Interviewer: The target is nuclear transport factor 2 from Ustilaginomycotina: MEQVAQQFTDFYYSTFDADRSQLGSLYRPHSMLTFEGSQIQGAQGIVEKLVSLPFQKVQHKVDTRDAQPTGDGQSLVVLVTGMLLVDDGQNPLKFSQSFTLVPEGGSFYVFNDIFRLNYG

The starting binder is a nanobody, numbered sequentially along its chain: DVQLVESGGGLVQAGGSLRLSCAASGFTFSTNNMYWGRQAPGKGREWVSGISMTGGKTAYASSVKGRFTISRDNAKNTLYLQMNNLKPEDTALYYCVKPKGFTLLDGNPSDDYLYWGQGTQVTVSS

Structure prediction before any mutation:
């Protein structure tokens, strides 16, 4: 389960930083993103939110990653803390992000996704 | 418009070697795990090997481990399979495979979650 979380976050942040428009395949119609308090449901709306974010370049750095099974034992909750750098910004932003990963078809999709910037 | 174009197949004698290539386009190659699959005559599709997005980790089916080596060149968007000590049972149509979304390196997702290339034929004579 640790390796699932590591491979997922490597994929997610590499894809996000390279081309976040390609993240749609991770979400399903019942998936939900809460981004800084704004709730969006569904793969199309989630990707539209992520693409609309006001930066051209982003780089995520994962500082910590924790994973636990959920109540059914086959799904995972993943908590990430880290830093991100947007555009030519000189101060990294601290963030926390939680994913719920549900197995499907020999793979995983994101059921819940909660993102917060951590203010000091 | 994911495109996966395999090449390098051919006829080879048992014990010989071949190197397969897959030219990939239509997606960000460097952020995807990639796989090789094959289909022998009269059999279903079989996972052969996988490689992580950076190339740092690889996985192999037991039938090819020690004989086949998967590699990638992210600057050229190209996936490779070096096949050594080939056996007649390696005769198959070999496919370059890309997941539609996230997939574990050693996972076996159903075909509905995969893109498959057109394949390149490998024939190993005894």
């Amino acid at each position: 389960m640790e390796q699932v979380a590591q491979q997922f976050t490597d994929f997610y942040y590499s894809t996000f930083d390279a081309d976040r428009s390609q993240l749609g395949s991770l979400y399903r119609p019942h998936s939900m993103l809460t981004f800084e308090g704004s709730q969006i449901q569904g793969a199309q709306g989630i990707v539209e939110k992520l693409v609309s974010l006001p930066f051209q370049k982003v780089q995520h750095k994962v500082d910590t990653r924790d994973a636990q099974p959920t109540g059914d034992g086959q799904s995972l909750v993943v908590l990430v803390t880290g830093m991100l750098l947007v555009d030519d910004g000189q101060n990294p932003l601290k963030f926390s992000q939680s994913f719920t990963l549900v197995p499907e078809g020999g793979s995983f999709y994101v059921f819940n996704d909660i993102f917060r910037l951590n203010y000091g | 418009d994911v495109q996966l174009v395999e090449s390098g197949g051919g006829l080879v004698q048992a014990g010989g070697s071949l190197r397969l290539s897959c030219a990939a386009s239509g997606f960000t190659f460097s952020t995807n795990n990639m796989y090789w699959g094959r289909q022998a005559p009269g059999k279903g599709r079989e996972w052969v090997s996988g490689i992580s997005m950076t190339g740092g980790k690889t996985a192999y089916a037991s039938s090819v481990k020690g004989r086949f080596t998967i590699s990638r060149d992210n600057a050229k968007n190209t996936l490779y399979l070096q096949m050594n000590n080939l056996k007649p049972e390696d005769t198959a149509l070999y496919y370059c495979v890309k997941p539609k979304g996230f997939t574990l390196l050693d996972g076996n997702p159903s075909d509905d979650y995969l893109y498959w290339g057109q394949g390149t034929q490998v024939t190993v004579s005894s």

Where do they meet?

Designer: On a helical face of the target, including Gln7, Phe11, Ser14 and Ser25, and the neighboring turn from Glu104 to Phe108. The binder's CDR3 loop makes most of the contacts, helped by CDR1 and CDR2. All structures and binding changes here are computational predictions, not observations.

Interviewer: The first step is M53F+Y113F. How does it compare with the start?

Designer: It is predicted to bind far worse. Originally, Met53 in CDR2 rests against the target's Asp10 and Phe11, while Tyr113 in CDR3 lies along its Glu104 and Gly105, hydrogen-bonding to the glutamate. The mutations stiffen one side chain and remove the other's hydroxyl. Either might matter, but the variant has no reliable placement to inspect.

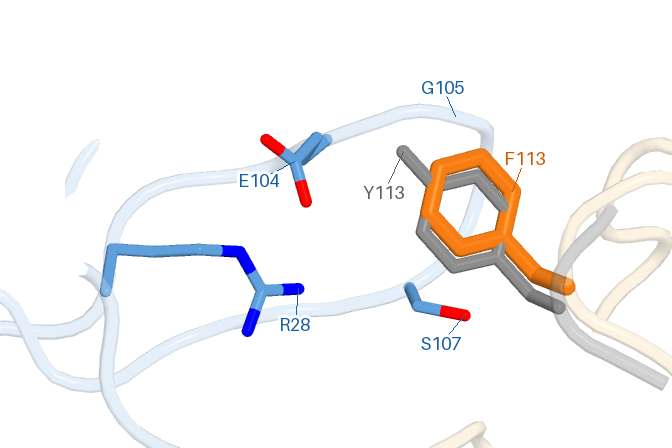
Y113F near the target's Arg28, Glu104 and Gly105, with old side chains gray, new ones orange and target residues blue. Each close-up shows one of several predicted models, with close polar atoms joined by dashes; the description keeps to bonds found in a majority of the models.

Interviewer: What about T31V+Y113D?

Designer: The calculation disfavors it. Val31 in CDR1 covers the target's Ser14 and Thr15 as threonine did. Asp113, however, loses tyrosine's contacts, and the backbone hydrogen bond from the binder's Ser110 to the target's Gly105 disappears. A short acid probably suits the neighborhood of Glu104 poorly.

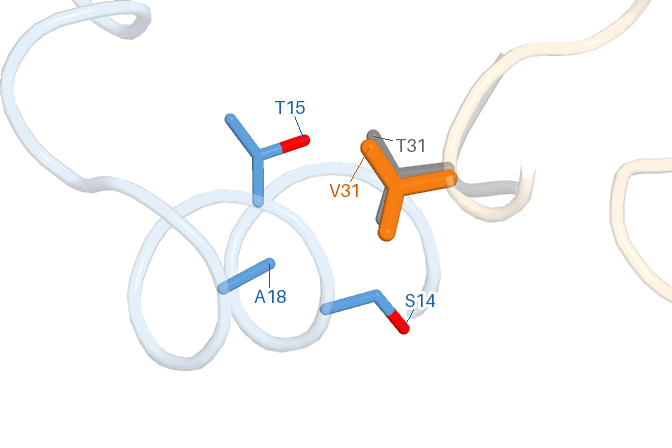
T31V beside the target's Ser14, Thr15 and Ala18.

Interviewer: And L104Y+L105Y, in CDR3?

Designer: Far inferior by the score. Leu104 normally nestles against the target's Val4 and Gln7, and Leu105 bonds to Gln7 through its backbone. Two bulky rings may crowd that spot, though their positions are uncertain.

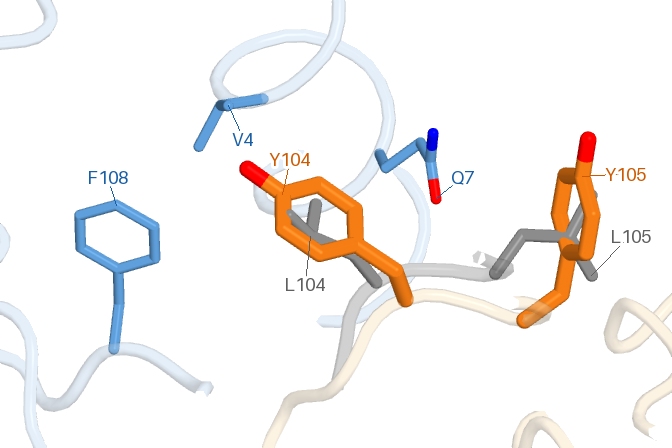
L104Y+L105Y near the target's Val4, Gln7 and Phe108.

Interviewer: Further along that loop, P109L+S110P?

Designer: This is predicted to bind much worse. Pro109 only grazes the target's Gly105 and Gly106, but Ser110 has the backbone bond to Gly105. Proline lacks an amide hydrogen and restricts the backbone, so it could disrupt that pairing. No trustworthy complex emerges to confirm this.

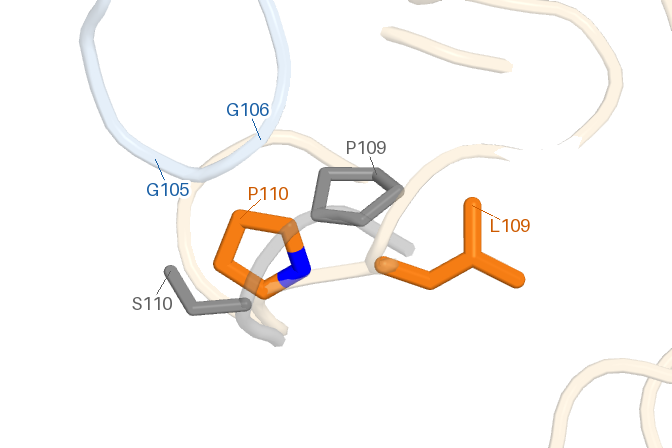
S110P and P109L beside the target's Gly105 and Gly106.

Interviewer: How does T31N+M53F fare?

Designer: It is strongly disfavored by the calculation, again without a dependable structure. The mutations replace the residues covering the target's helix from Asp10 to Thr15. Phe53 recurs from the first step, which casts suspicion on the rigid ring, but asparagine could also contribute.

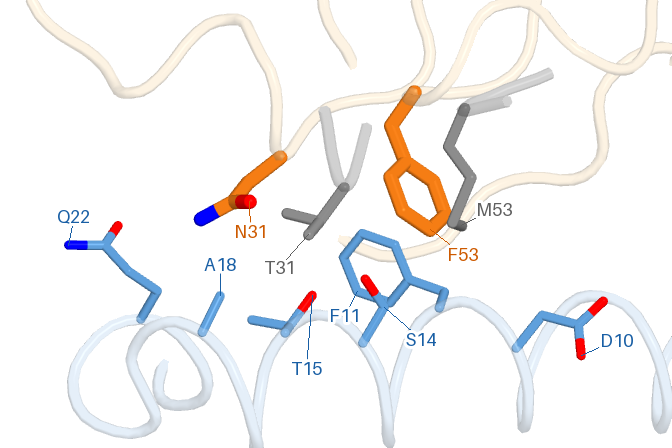
T31N+M53F near the target's Asp10, Phe11, Ser14 and Thr15.

Interviewer: Next is F27Q+P109T.

Designer: That is predicted to bind better and becomes the running best. Phe27 in CDR1 brushed the target's Gln22, whereas Gln27 makes no lasting contact. Thr109 stays peripheral, but neighboring Ser110 now fits against the target's Gly105. Meanwhile, the binder's Lys100 loses its backbone bond to the target's Ser25. Removing proline may let the loop settle, though neither mutation is isolated.

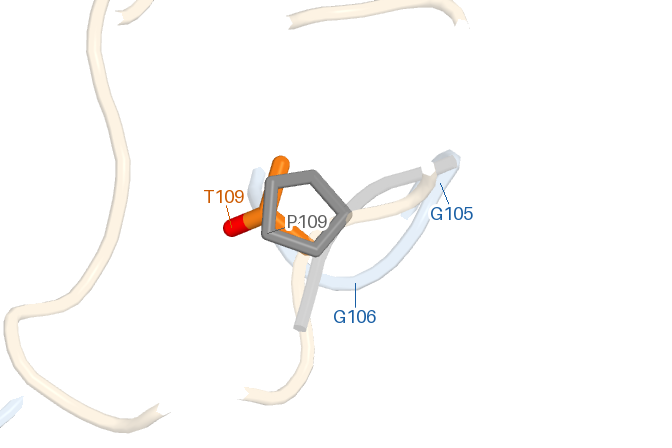
P109T beside the target's Gly105 and Gly106.

Interviewer: On that design, T31S+N32R+K100R+G101D?

Designer: By the score, it is far inferior. Arg32 leans more fully on the target's Phe11, and Asp101 gains a hydrogen bond to its Ser25, while Ser31 and Arg100 shed light contacts. Those changes don't explain so large a drop, and they show that added contacts need not help.

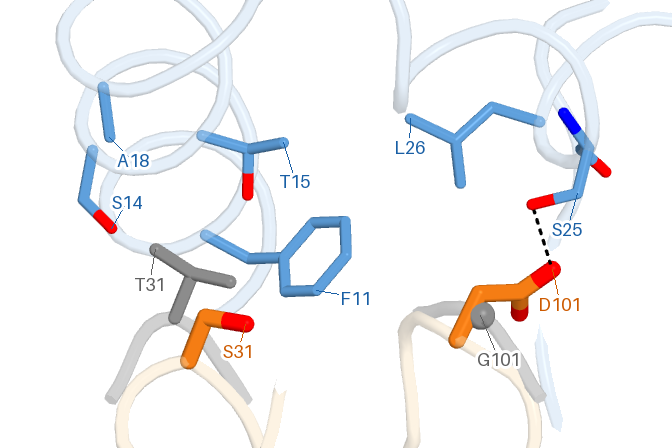
G101D and T31S near the target's Phe11, Ser14 and Ser25.

Interviewer: Then Q27H+G101R+L104V+Y113S?

Designer: The calculation strongly disfavors it and cannot place it convincingly. Gln27 had little to lose, but arginine adds bulk near the target's Phe11 and Ser25, and positions 104 and 113 both shrink. Lost coverage of the target's Val4 and Glu104 is one plausible cause.

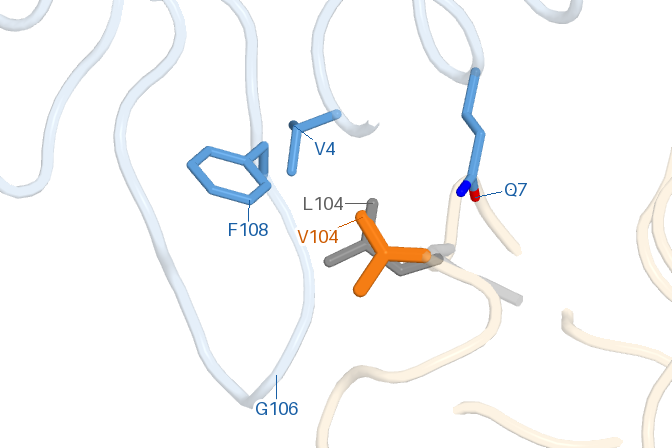
L104V near the target's Val4, Gln7 and Phe108.

Interviewer: What happens with L104V+L105V+N108G+S110T?

Designer: It is predicted to bind far worse, and its arrangement is uncertain. Valine and threonine branch close to the backbone, which might disturb the bonds from positions 105 and 110 to the target's Gln7 and Gly105. Glycine, replacing the lightly engaged Asn108, may also loosen the loop.

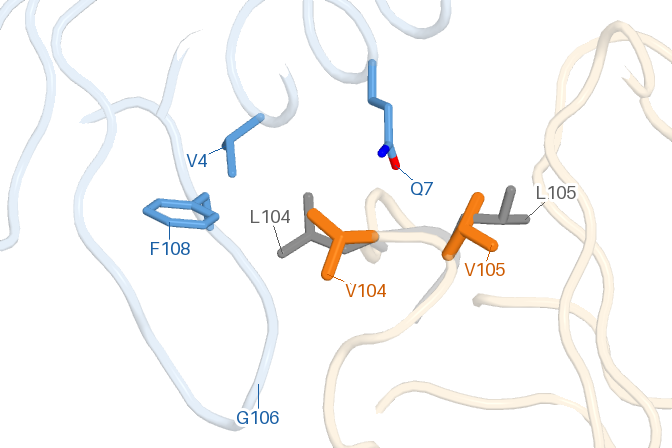
L104V+L105V near the target's Val4, Gln7 and Phe108.

Interviewer: And Q27F+T103G?

Designer: Superior by the score, so it is the new running best, with Phe27 restored and Thr109 retained. Phe27 brushes the target's Gln22 again, and Gly103, like threonine, just skims its Gln7 and Ser107. Elsewhere, Thr31 gains a hydrogen bond to the target's Thr15, Lys100 recovers its bond to Ser25, and Tyr113 loses its bond to Glu104. The benefit may come indirectly, through loop shape.

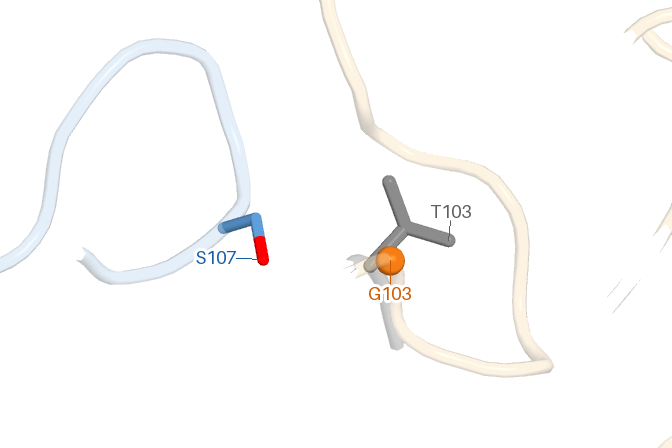
T103G beside the target's Ser107.

Interviewer: From there, T31S+F102V?

Designer: It is predicted to bind about equally well, and the running best stays. Val102 in CDR3 keeps phenylalanine's contacts with the target's Gln7 and Phe8 and its backbone bond to Ser107, but gives up Phe11 and Phe108. Ser31 trades the target's Thr15 for hydrogen bonds to Ser14. The binder's Thr28 gains contact with the target's Ala18, while Leu105 loses its bond to Gln7. Gains and losses may cancel.

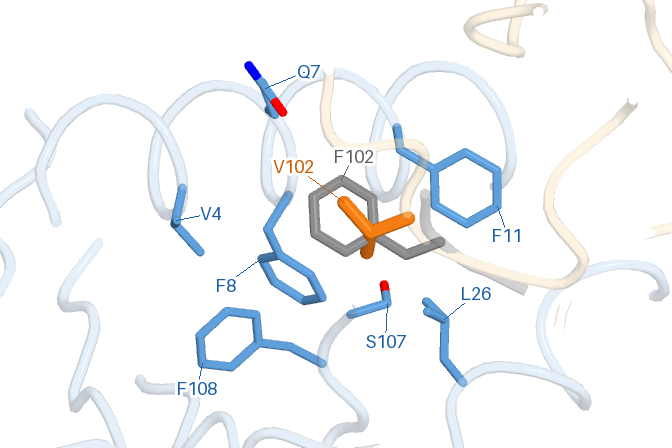
F102V among the target's Gln7, Phe8, Phe11 and Phe108.

Interviewer: What of F27V+G103Q+N108S+Y113F?

Designer: It is heavily disfavored by the calculation. Phe113 keeps tyrosine's contacts, Gln103 and Ser108 touch the target only lightly, and Val27 loses the target's Gln22. The bonds from the binder's Thr31 and Lys100 vanish too. Both came with Phe27 and Gly103, suggesting that one or both help position the loops.

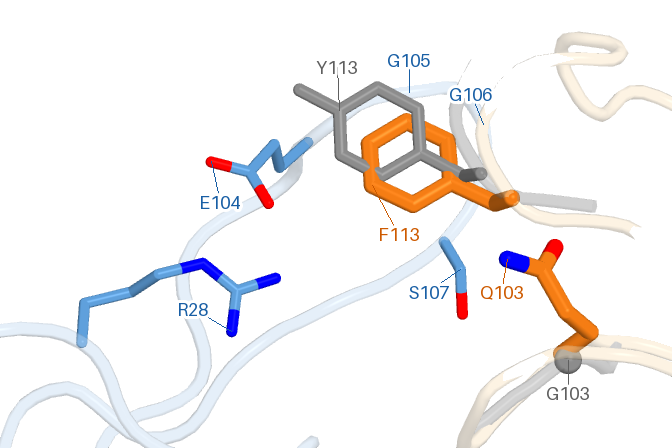
Y113F and G103Q near the target's Glu104, Gly105 and Ser107.

Interviewer: Next, S52N+M53F+T109P+Y113R?

Designer: The score rates it far inferior. Arg113 forms a salt bridge with the target's Glu104 but also approaches its Arg28, so repulsion may offset the attraction. Phe53 exchanges the target's Phe11 for Ser14, position 52 remains disengaged, and the returning Pro109 stays peripheral. No single cause can be separated out.

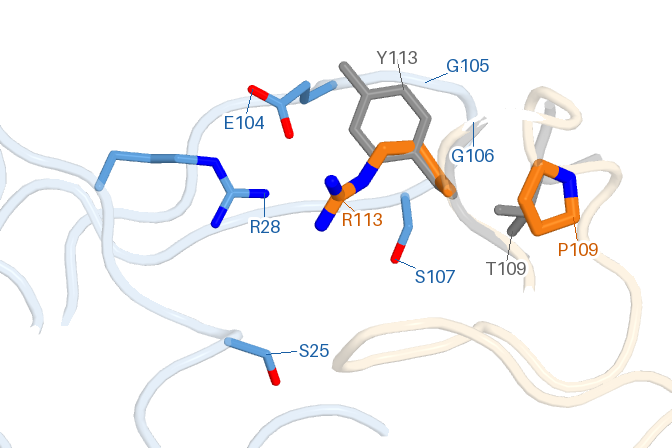
Y113R and T109P near the target's Arg28, Glu104 and Gly106.

Interviewer: How about T31S+K57R+F102V+S110E?

Designer: This is predicted to bind better and takes over as the running best. Ser31 and Val102 behave as before, and this time Leu105 keeps its bond to the target's Gln7. Glu110 preserves serine's contacts with the target's Gly105, while Arg57 in CDR2 loses lysine's faint touch on its Gln6. Since T31S+F102V alone was neutral, the gain seems to need K57R, S110E or both, though their own contacts don't show why.

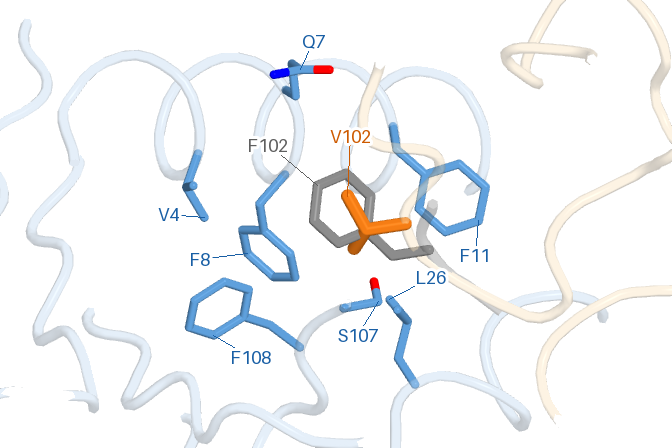
F102V among the target's Gln7, Phe8, Phe11 and Phe108.

Interviewer: And M53N+V102Q on top of that?

Designer: It is predicted to bind much worse. Asn53 hydrogen-bonds to the target's Ser14 and Thr15 but leaves Asp10. Gln102 bonds to the backbone of the target's Gln7 and reaches Phe11, yet loses Phe8 and the bond to Ser107. CDR1's contacts rearrange as well. Polar amides are probably poor replacements for hydrophobic side chains beside these aromatic rings.

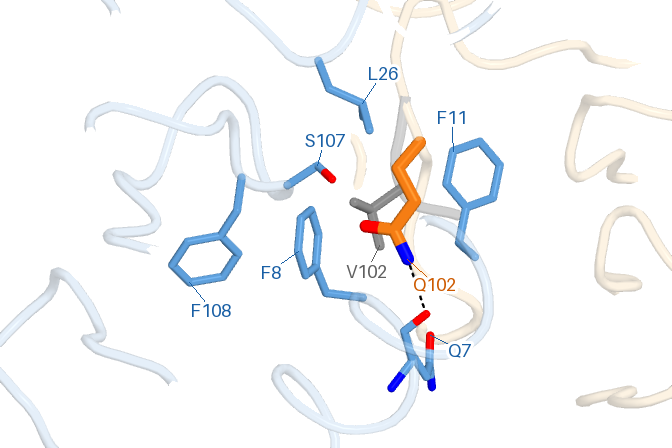
V102Q among the target's Gln7, Phe8, Phe11 and Ser107.

Interviewer: Which design comes out best overall?

Designer: The one carrying T31S+K57R+F102V+T103G+P109T+S110E. It is predicted to bind far better than the start, with a confidently modelled interface: DVQLVESGGGLVQAGGSLRLSCAASGFTFSSNNMYWGRQAPGKGREWVSGISMTGGRTAYASSVKGRFTISRDNAKNTLYLQMNNLKPEDTALYYCVKPKGVGLLDGNTEDDYLYWGQGTQVTVSS

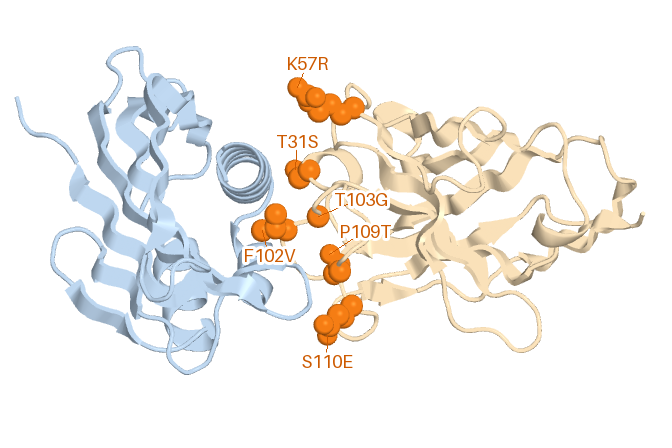
The final complex, with the target pale blue, the binder pale orange and the changed side chains as orange spheres.

Interviewer: So what does this target want from a binder?

Designer: The predictions favor hydrophobic side chains against its helical face: flexible Met53 over Phe11, valine or phenylalanine at 102 against Phe8, and Leu104 against Val4 and Phe108. In CDR1, they favor small hydroxyl-bearing residues, with Thr28 at the target's Gln22 and Ser31 at its Ser14. Binder positions 100, 102, 105 and 110 supply backbone bonds to the target's Ser25, Ser107, Gln7 and Gly105, respectively, while Tyr113 covers its Glu104 and Gly105.

They disfavor designs with a charge at 113, phenylalanine at 53, polar amides at 53 and 102, proline at 110, or replacements for the leucines at 104 and 105. Those mutations all came in combinations, so each warning is an inference.